The target is the F subunit of a vacuolar H+-transporting two-sector ATPase from Chromatiaceae.

Target sequence: MDAVFIGDEISAAGWRLAGLQCHVPPPTSAEVTALFQRVRDEAGLVLITAELAEQLSQRLLDEALRTQSPPTLVIADIRGRRQPADLAASLKRQLGLAE

Starting minibinder sequence: SILAKMLDPKSFNKYLNQLIPVEKTLIKMLKKKGSKDAKKKVKDLEEYLKVLEDIAENSKSEKEALERFFDHIEEAERN

Co-folded model of the target and the binder:
């Protein structure tokens, strides 16, 4: 696995066109955590929607975002119910997009 | 498409506008890696970004942008 997306089926359809491997797990802590940990061990880049990232423990998510090994981005949900403004800004700074 | 009718156009356009800079970031990161796999993903991402930018810039309404996005996705998925 090189670049992986974890999120909803609608967003996954778009990311498949971009060549990413996509996973749409049930939105439970157990399923999302198991998938996220497996993907982190194998992928070179991970995208996860904010809604699913909330299913992770704060410790696990913070570790992923802090270590960036692999690079890990939390992106907005397509439905707009969750706006991860602070997370998105932080990820943009980590990746050198925003000042 | 049936999925396009299930989404709120305003929410979709907020998502689209946030997604575009994330796509640009991914492209920059993959270009720095330079591997053959990364180069192929950059090509696919640039094509996808071009579609997203066209939809964001050239749609006449938020509803049209939503419909164009899903029409494009569904067309691509038929193969």
């Amino acid at each position: 696995m090189d670049a992986v997306f974890i999120g909803d089926e609608i967003s996954a359809a778009g990311w498949r066109l971009a060549g990413l491997q996509c996973h749409v797990p049930p939105p439970t802590s157990a399923e999302v955590t198991a998938l996220f940990q497996r993907v982190r061990d194998e992928a070179g880049l991970v995208l996860i929607t904010a809604e699913l990232a909330e299913q992770l423990s704060q410790r696990l998510l913070d570790e992923a975002l802090r270590t960036q090994s692999p690079p890990t981005l939390v992106i907005a949900d397509i439905r707009g119910r969750r706006q991860p403004a602070d997370l998105a800004a932080s990820l943009k700074r980590q990746l050198g997009l925003a000042e | 498409s049936i999925l396009a009718k299930m989404l709120d156009p305003k929410s979709f356009n907020k998502y689209l506008n946030q997604l575009i800079p994330v796509e640009k970031t991914l492209i920059k990161m993959l270009k720095k890696k330079g591997s053959k796999d990364a180069k192929k993903k950059v090509k696919d991402l640039e094509e996808y970004l071009k579609v997203l930018e066209d939809i964001a810039e050239n749609s006449k309404s938020e509803k049209e942008a939503l419909e164009r996005f899903f029409d494009h996705i569904e067309e691509a998925e038929r193969n």

All structures and outcomes here are computed predictions, untested by experiment.

## Trial 1: Two tyrosines

Q: With the starting binder as the template, what does Tyr15→His/Tyr48→Trp do?

A: It is predicted to diminish binding. Binder Tyr15, on helix 2, hydrogen-bonds to target Ser11 and rests against Asp77 and Ile78, while binder Tyr48, on helix 3, covers target Gly14 and Ala18. Both replacements are aromatic, so ring size or shape may matter, but the variant cannot be placed reliably on the target.

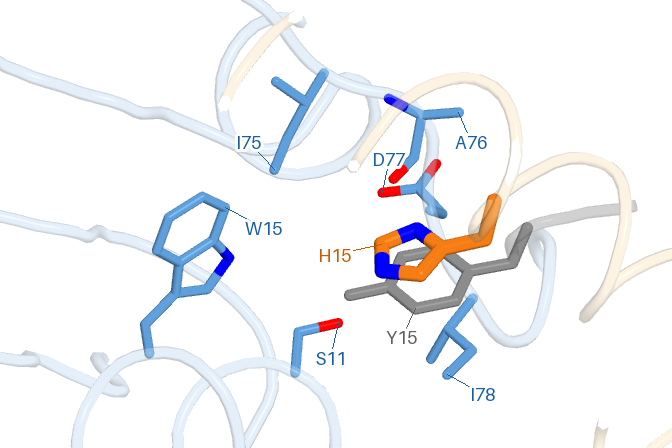
Tyr15→His, with the old side chain gray, the new one orange, and target residues including Ser11, Asp77 and Ile78 blue. The close-ups each come from a single predicted structure, whose polar contacts are dashed; the description keeps to bonds found in a majority of the models.

## Trial 2: A ring and a charge

Q: How does Phe12→Leu/Asp44→Asn fare?

A: The calculation is essentially indifferent, and the template stays. Binder Phe12 contacts target Ile78, and binder Asp44 meets target Ala18. Leucine remains hydrophobic and asparagine keeps aspartate's shape, which may explain the tolerance, though the variant's contacts are uncertain.

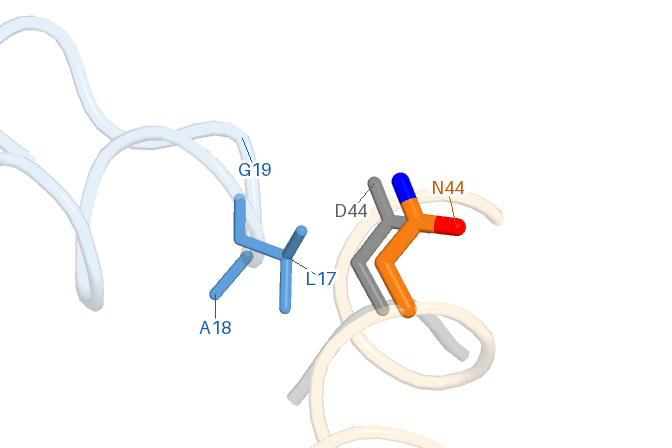
Asp44→Asn beside target Leu17, Ala18 and Gly19.

## Trial 3: Replacing two charged residues

Q: What follows from Glu23→Trp/Lys41→Ala?

A: The pair is computed to be unfavorable. In the template, Glu23 lies against target Trp15 and Lys41 against target Asp2. A second tryptophan might crowd the first, but the variant has no dependable placement, and neither mutation can be blamed alone.

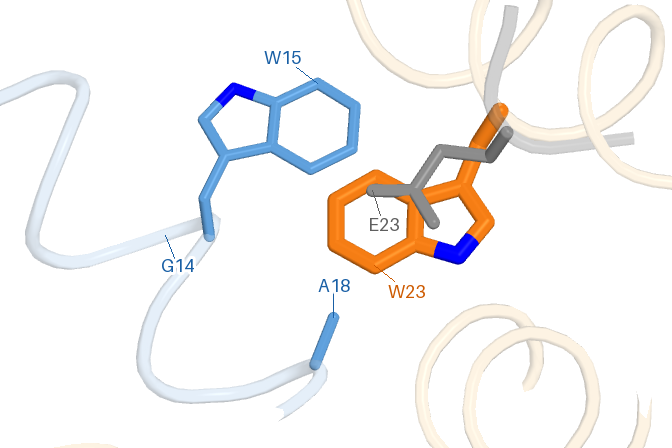
Glu23→Trp near target Gly14, Trp15 and Ala18.

## Trial 4: Hydrophobic shapes

Q: Val22→Trp/Met29→Ile keeps two helix 2 positions hydrophobic. What happens?

A: The calculation disfavors it. Binder Val22 meets target Ile75, and binder Met29 reaches target Leu45, Pro71 and Leu95. Tryptophan may be too bulky, or branched isoleucine may lack methionine's reach. The modelled complex is too uncertain to tell.

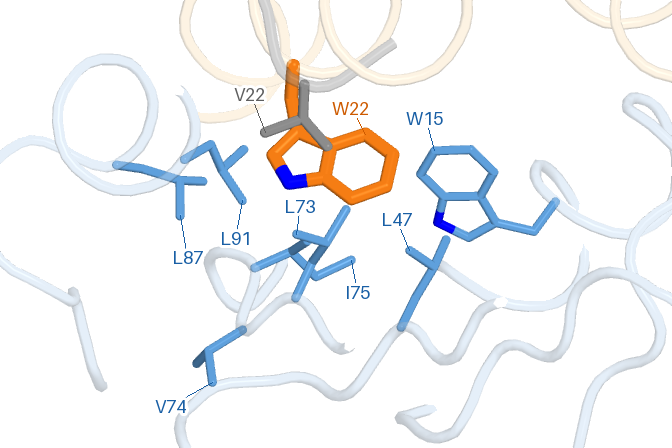
Val22→Trp among target Trp15, Leu47, Ile75 and Leu91.

## Trial 5: Alanine in, alanine out

Q: What is the effect of Tyr15→Ala/Ala76→Lys?

A: Predicted binding diminishes. Alanine lacks the hydroxyl and ring with which binder Tyr15 engages target Ser11, Asp77 and Ile78. On helix 4, lysine puts a long, charged chain where binder Ala76 meets target Leu17. Either could be costly, and no trustworthy arrangement of the complex emerges.

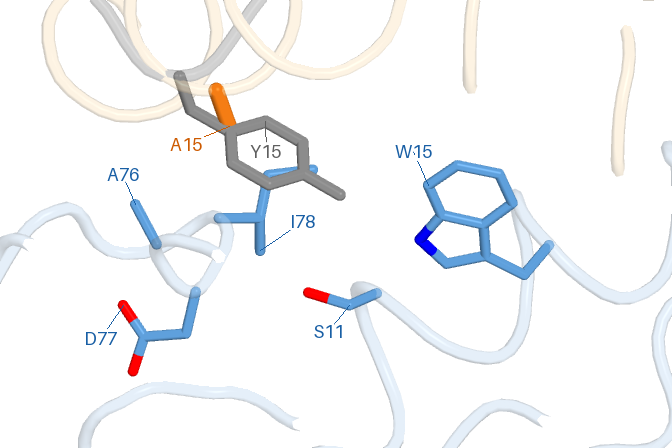
Tyr15→Ala beside target Ser11, Asp77 and Ile78.

## Trial 6: A hydroxyl and a carboxylate

Q: Where does Tyr15→Phe/Leu26→Glu stand against the template?

A: It is disfavored by the calculation. Phenylalanine keeps the ring but cannot hydrogen-bond to target Ser11. Glutamate brings charge to where binder Leu26 nestles among target Trp15, Leu45 and Leu47. Burying a charge is usually expensive, but with two mutations and unresolved new contacts, that is only a possible cause.

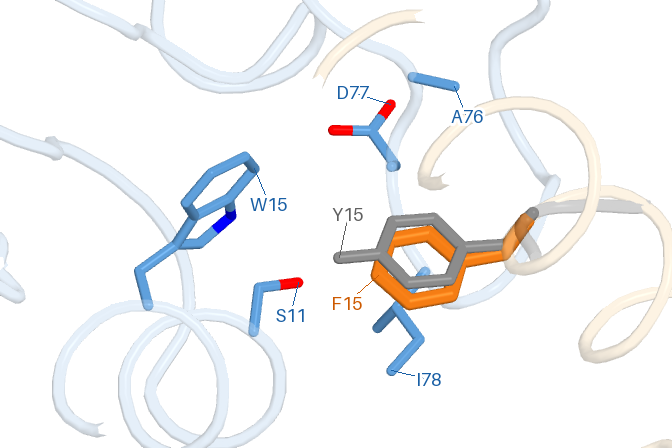
Tyr15→Phe, overlaid on the template's pose, near target Ser11, Asp77 and Ile78.

## Trial 7: Positions 15 and 73

Q: And Tyr15→Lys/Ile73→Tyr?

A: This combination is computed to be unfavorable. Lysine could in principle pair with target Asp77, but it gives up the ring beside target Ile78. Tyrosine adds bulk where binder Ile73 fits against target Ala13 and Leu17. How the variant would sit is unclear, leaving both explanations open.

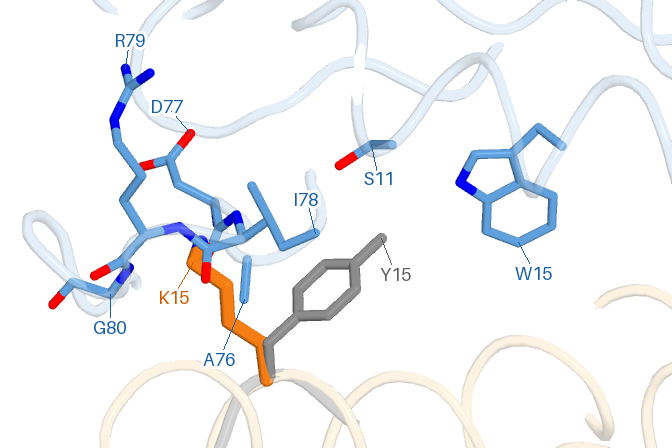
Tyr15→Lys, overlaid on the template's pose, near target Ser11, Asp77 and Ile78.

## Trial 8: An aromatic on helix 3

Q: What does Lys41→Phe do by itself?

A: Predicted binding is about unchanged, so the starting design remains the template. Position 41 exchanges contact with target Asp2 for the nonpolar Met1, Ala3 and Leu20, and binder Leu7 picks up target Ile78. The hydrophobic gains may merely offset the loss of an oppositely charged neighbor.

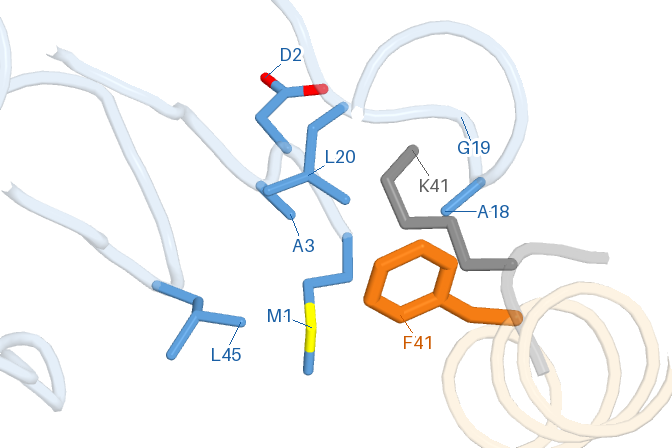
Lys41→Phe with target Met1, Asp2, Ala3 and Leu20.

## Trial 9: Along helix 2

Q: What comes of Leu26→Met/Lys33→Glu?

A: It is predicted to boost binding greatly and becomes the template. Binder Leu26 contacts target Trp15, Leu45 and Leu47, whereas Met26 lies against target Ala3, Gly19 and Leu20 as the whole binder shifts. Position 33 stays peripheral, grazing target Met1 instead of Gly44.

Binder Tyr15 gains hydrogen bonds to the backbone of target Ser11 and Gly14 while leaving Asp77. Binder Gln18 loses its hydrogen bond to target Gln83, and binder Val22 leaves target Ile75. Flexible methionine may let the helix settle better, although neither mutation is tested alone.

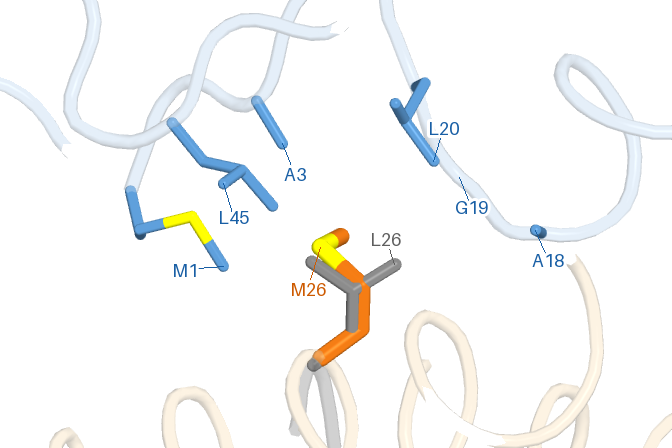
Leu26→Met, with the old binder overlaid on the new pose, near target Ala3, Gly19 and Leu20.

## Trial 10: Smaller side chains

Q: How does the template respond to Leu3→Ala/Phe70→Leu?

A: The calculation disfavors the pair. Binder Leu3 only brushes target Ile10, and Ala3 similarly skims target Ile10 and Arg79. Binder Phe70 rests against target Ile10 and Ile78, but Leu70 holds no lasting contact, and binder Gln18 also leaves target Trp15. The lost ring is a plausible cause, though it is not isolated.

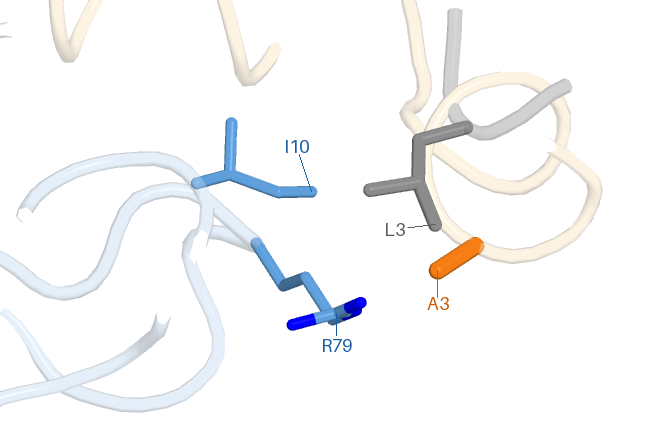
Leu3→Ala, with the old binder overlaid on the new pose, beside target Ile10 and Arg79.

## Trial 11: Positions 25 and 41

Q: What should we expect from Thr25→Ala/Lys41→Arg?

A: It is computed to be favorable, and both mutations join the template. Neither old side chain has a consistent partner on the target. Ala25 now meets target Leu95 and Leu97, and Arg41 hydrogen-bonds to the backbone of target Met1. Binder Ser11 gains target Arg79, while binder Gln18 loses target Trp15. Small, helix-friendly alanine may suit the leucines, and arginine offers far-reaching hydrogen-bond donors, but their shares cannot be separated.

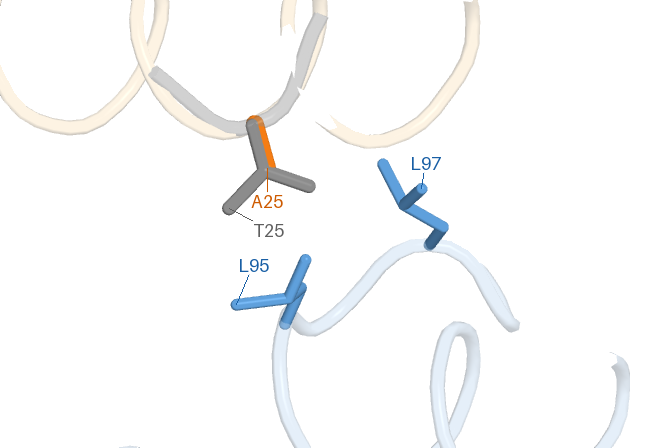
Thr25→Ala, with the old binder overlaid on the new pose, beside target Leu95 and Leu97.

## Trial 12: Neighboring phenylalanines

Q: What does Phe69→Ser/Phe70→Trp do on helix 4?

A: It is strongly disfavored by the calculation. Ser69 loses the faint contact that Phe69 makes with target Gly14, while Trp70 keeps target Ile78 and adds Ile10 and Ala13. Binder Ile73 moves from target Leu17 to Gly14, and binder Gln18 and Glu77 gain target Trp15 and Ala13, respectively. These contacts do not readily explain so large a drop. Perhaps Phe69 supports the binder's own fold, or tryptophan displaces the helix.

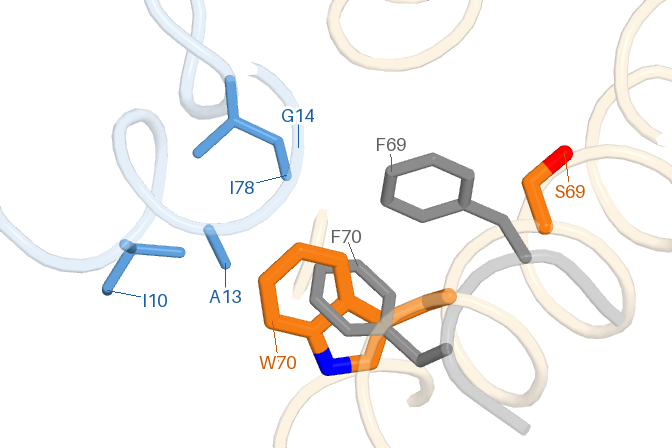
Phe69→Ser/Phe70→Trp near target Ile10, Ala13, Gly14 and Ile78.

## Trial 13: Acid to amide

Q: How does Glu23→Asn fare alone?

A: It is predicted to diminish binding sharply. Binder Glu23 lies against target Ala18, whereas the shorter Asn23 meets target Trp15. Binder Met26 gains target Trp15 and Leu47, and binder Tyr15 regains target Asp77 but loses its backbone hydrogen bonds to target Ser11 and Gly14. Binder Ser11 also leaves target Arg79. This resembles the starting arrangement, suggesting that glutamate helps maintain the shifted one.

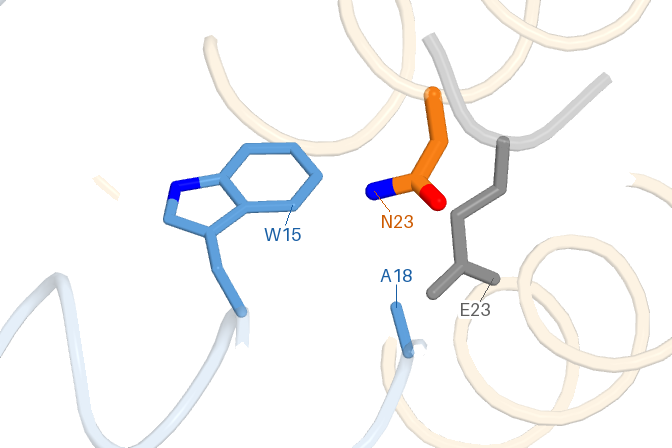
Glu23→Asn beside target Trp15 and Ala18.

## Trial 14: The middle of helix 2

Q: What is the result of Gln18→Glu/Leu19→Pro?

A: The pair is computed to be highly unfavorable. Binder Gln18 contacts target Ile75, Ala76 and Leu87 and hydrogen-bonds to the backbone of that alanine, while binder Leu19 leans on target Trp15. Charged glutamate lacks the amide's hydrogen-bond donor, and proline tends to break helices. Either may be responsible, as the variant cannot be positioned with any certainty.

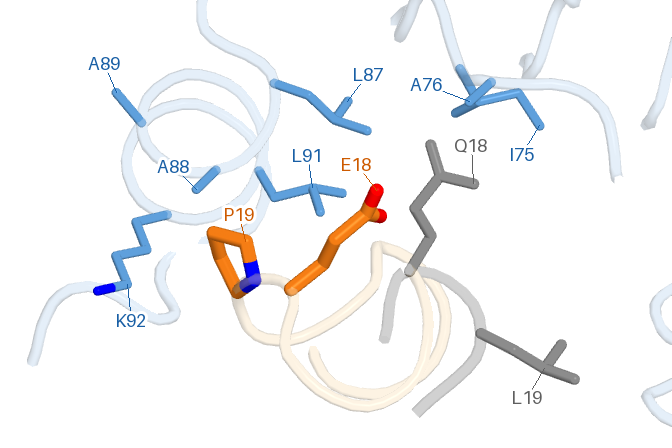
Gln18→Glu/Leu19→Pro, overlaid on the template's pose, near target Ile75, Ala76 and Leu87.

## Trial 15: Branched side chains

Q: What about Tyr15→Ile/Gln18→Val?

A: The calculation disfavors it heavily. In the template, Tyr15 hydrogen-bonds to the target backbone at Ser11 and Gly14, and Gln18 does so at Ala76. Neither new side chain can form such bonds, and both are shorter. Losing these anchors is a reasonable explanation, though there is no reliable model of the new interface.

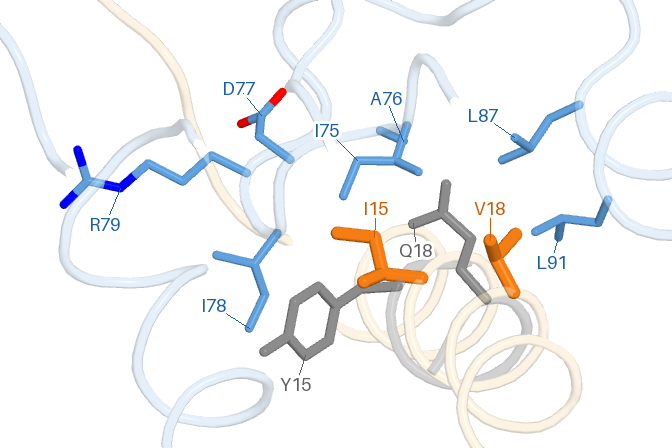
Tyr15→Ile/Gln18→Val, overlaid on the template's pose, near target Ile75, Ala76, Ile78 and Leu87.

## Trial 16: Position 21

Q: How does Pro21→Leu compare with the template?

A: It is favored by the calculation and is carried forward. Binder Pro21 contacts target Leu91, and Leu21 extends that contact to target Leu97. Binder Leu19 gains target Gly14 and binder Val22 gains target Leu47, while binder Tyr15 leaves target Trp15. Leucine probably covers the hydrophobic patch more fully, and it restores a backbone NH that may steady helix 2.

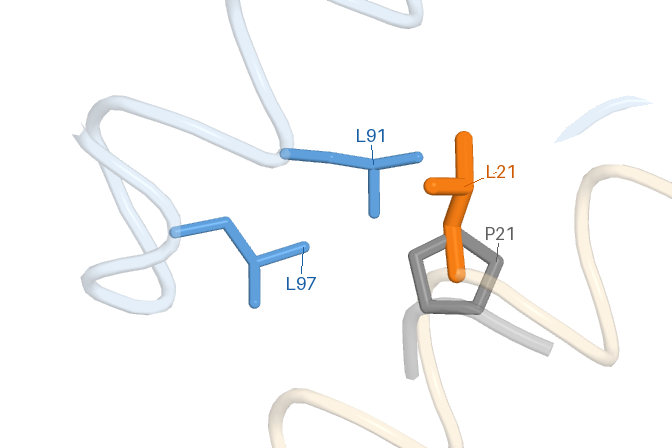
Pro21→Leu beside target Leu91 and Leu97.

## Trial 17: Position 19

Q: What happens with Leu19→Glu?

A: Predicted binding diminishes greatly, so the template keeps leucine. Binder Leu19 covers target Gly14 and Trp15, while Glu19 retains only the tryptophan. Binder Tyr15 trades its hydrogen bond to target Gly14 for one to Trp15, and binder Ser11 loses its contact and backbone hydrogen bond with target Arg79. New contacts from binder Tyr15 to target Asp77 and binder Met29 to target Leu45 apparently do not compensate. A charge on this nonpolar surface likely unsettles the helix.

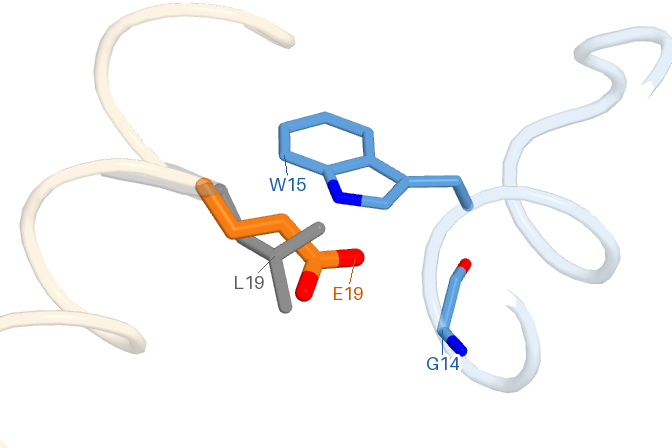
Leu19→Glu beside target Gly14 and Trp15.

## What the target wants

The best design of the series carries Pro21→Leu/Thr25→Ala/Leu26→Met/Lys33→Glu/Lys41→Arg. The calculation favors it far above the start and models its interface with confidence.

Final sequence: SILAKMLDPKSFNKYLNQLILVEKAMIKMLKKEGSKDAKKRVKDLEEYLKVLEDIAENSKSEKEALERFFDHIEEAERN

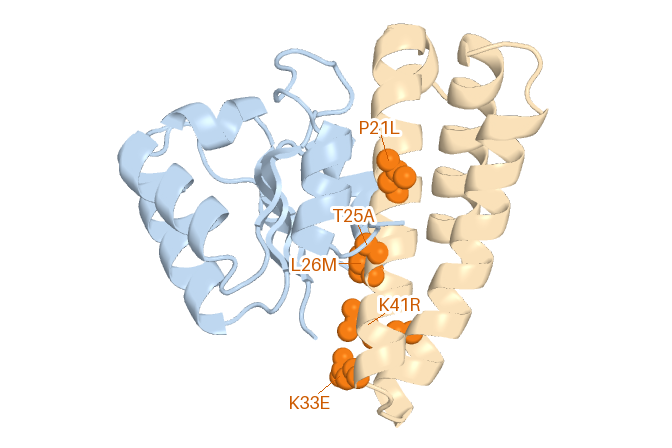
The final complex, with the target pale blue, the binder pale orange, and side chains that differ from the start as orange spheres.

The predictions favor a binder whose helix 2 combines polar anchors with a hydrophobic face. Tyr15 hydrogen-bonds to the target backbone at Ser11 and Gly14, and Gln18 at Ala76. Every variant replacing either is disfavored, though always with a second mutation present.

Along that helix, the preferred design has Leu19 over target Gly14 and Trp15, Leu21 against target Leu91 and Leu97, compact Val22 by target Trp15 and Leu47, small Ala25 at target Leu95, and flexible Met26 by target Leu20 and Leu45. At binder position 23, beside target Ala18, glutamate is much preferred to asparagine.

Around this core, binder Glu33 and Arg41 hydrogen-bond to the backbone of target Met1. The rings of binder Phe12 and Phe70 meet target Ile78, while binder Tyr48, Ile73 and Ala76 gather around target Leu17.

The predictions argue against proline in the middle of helix 2 and an acid at binder position 19. Less certainly, because the mutations come in pairs, they discourage charge at 26 or 76, extra bulk at 22, 23, 48 or 73, and replacing the phenylalanines at 69 and 70. They favor added hydrophobic contact when it preserves the backbone hydrogen bonds and the seating of the helices.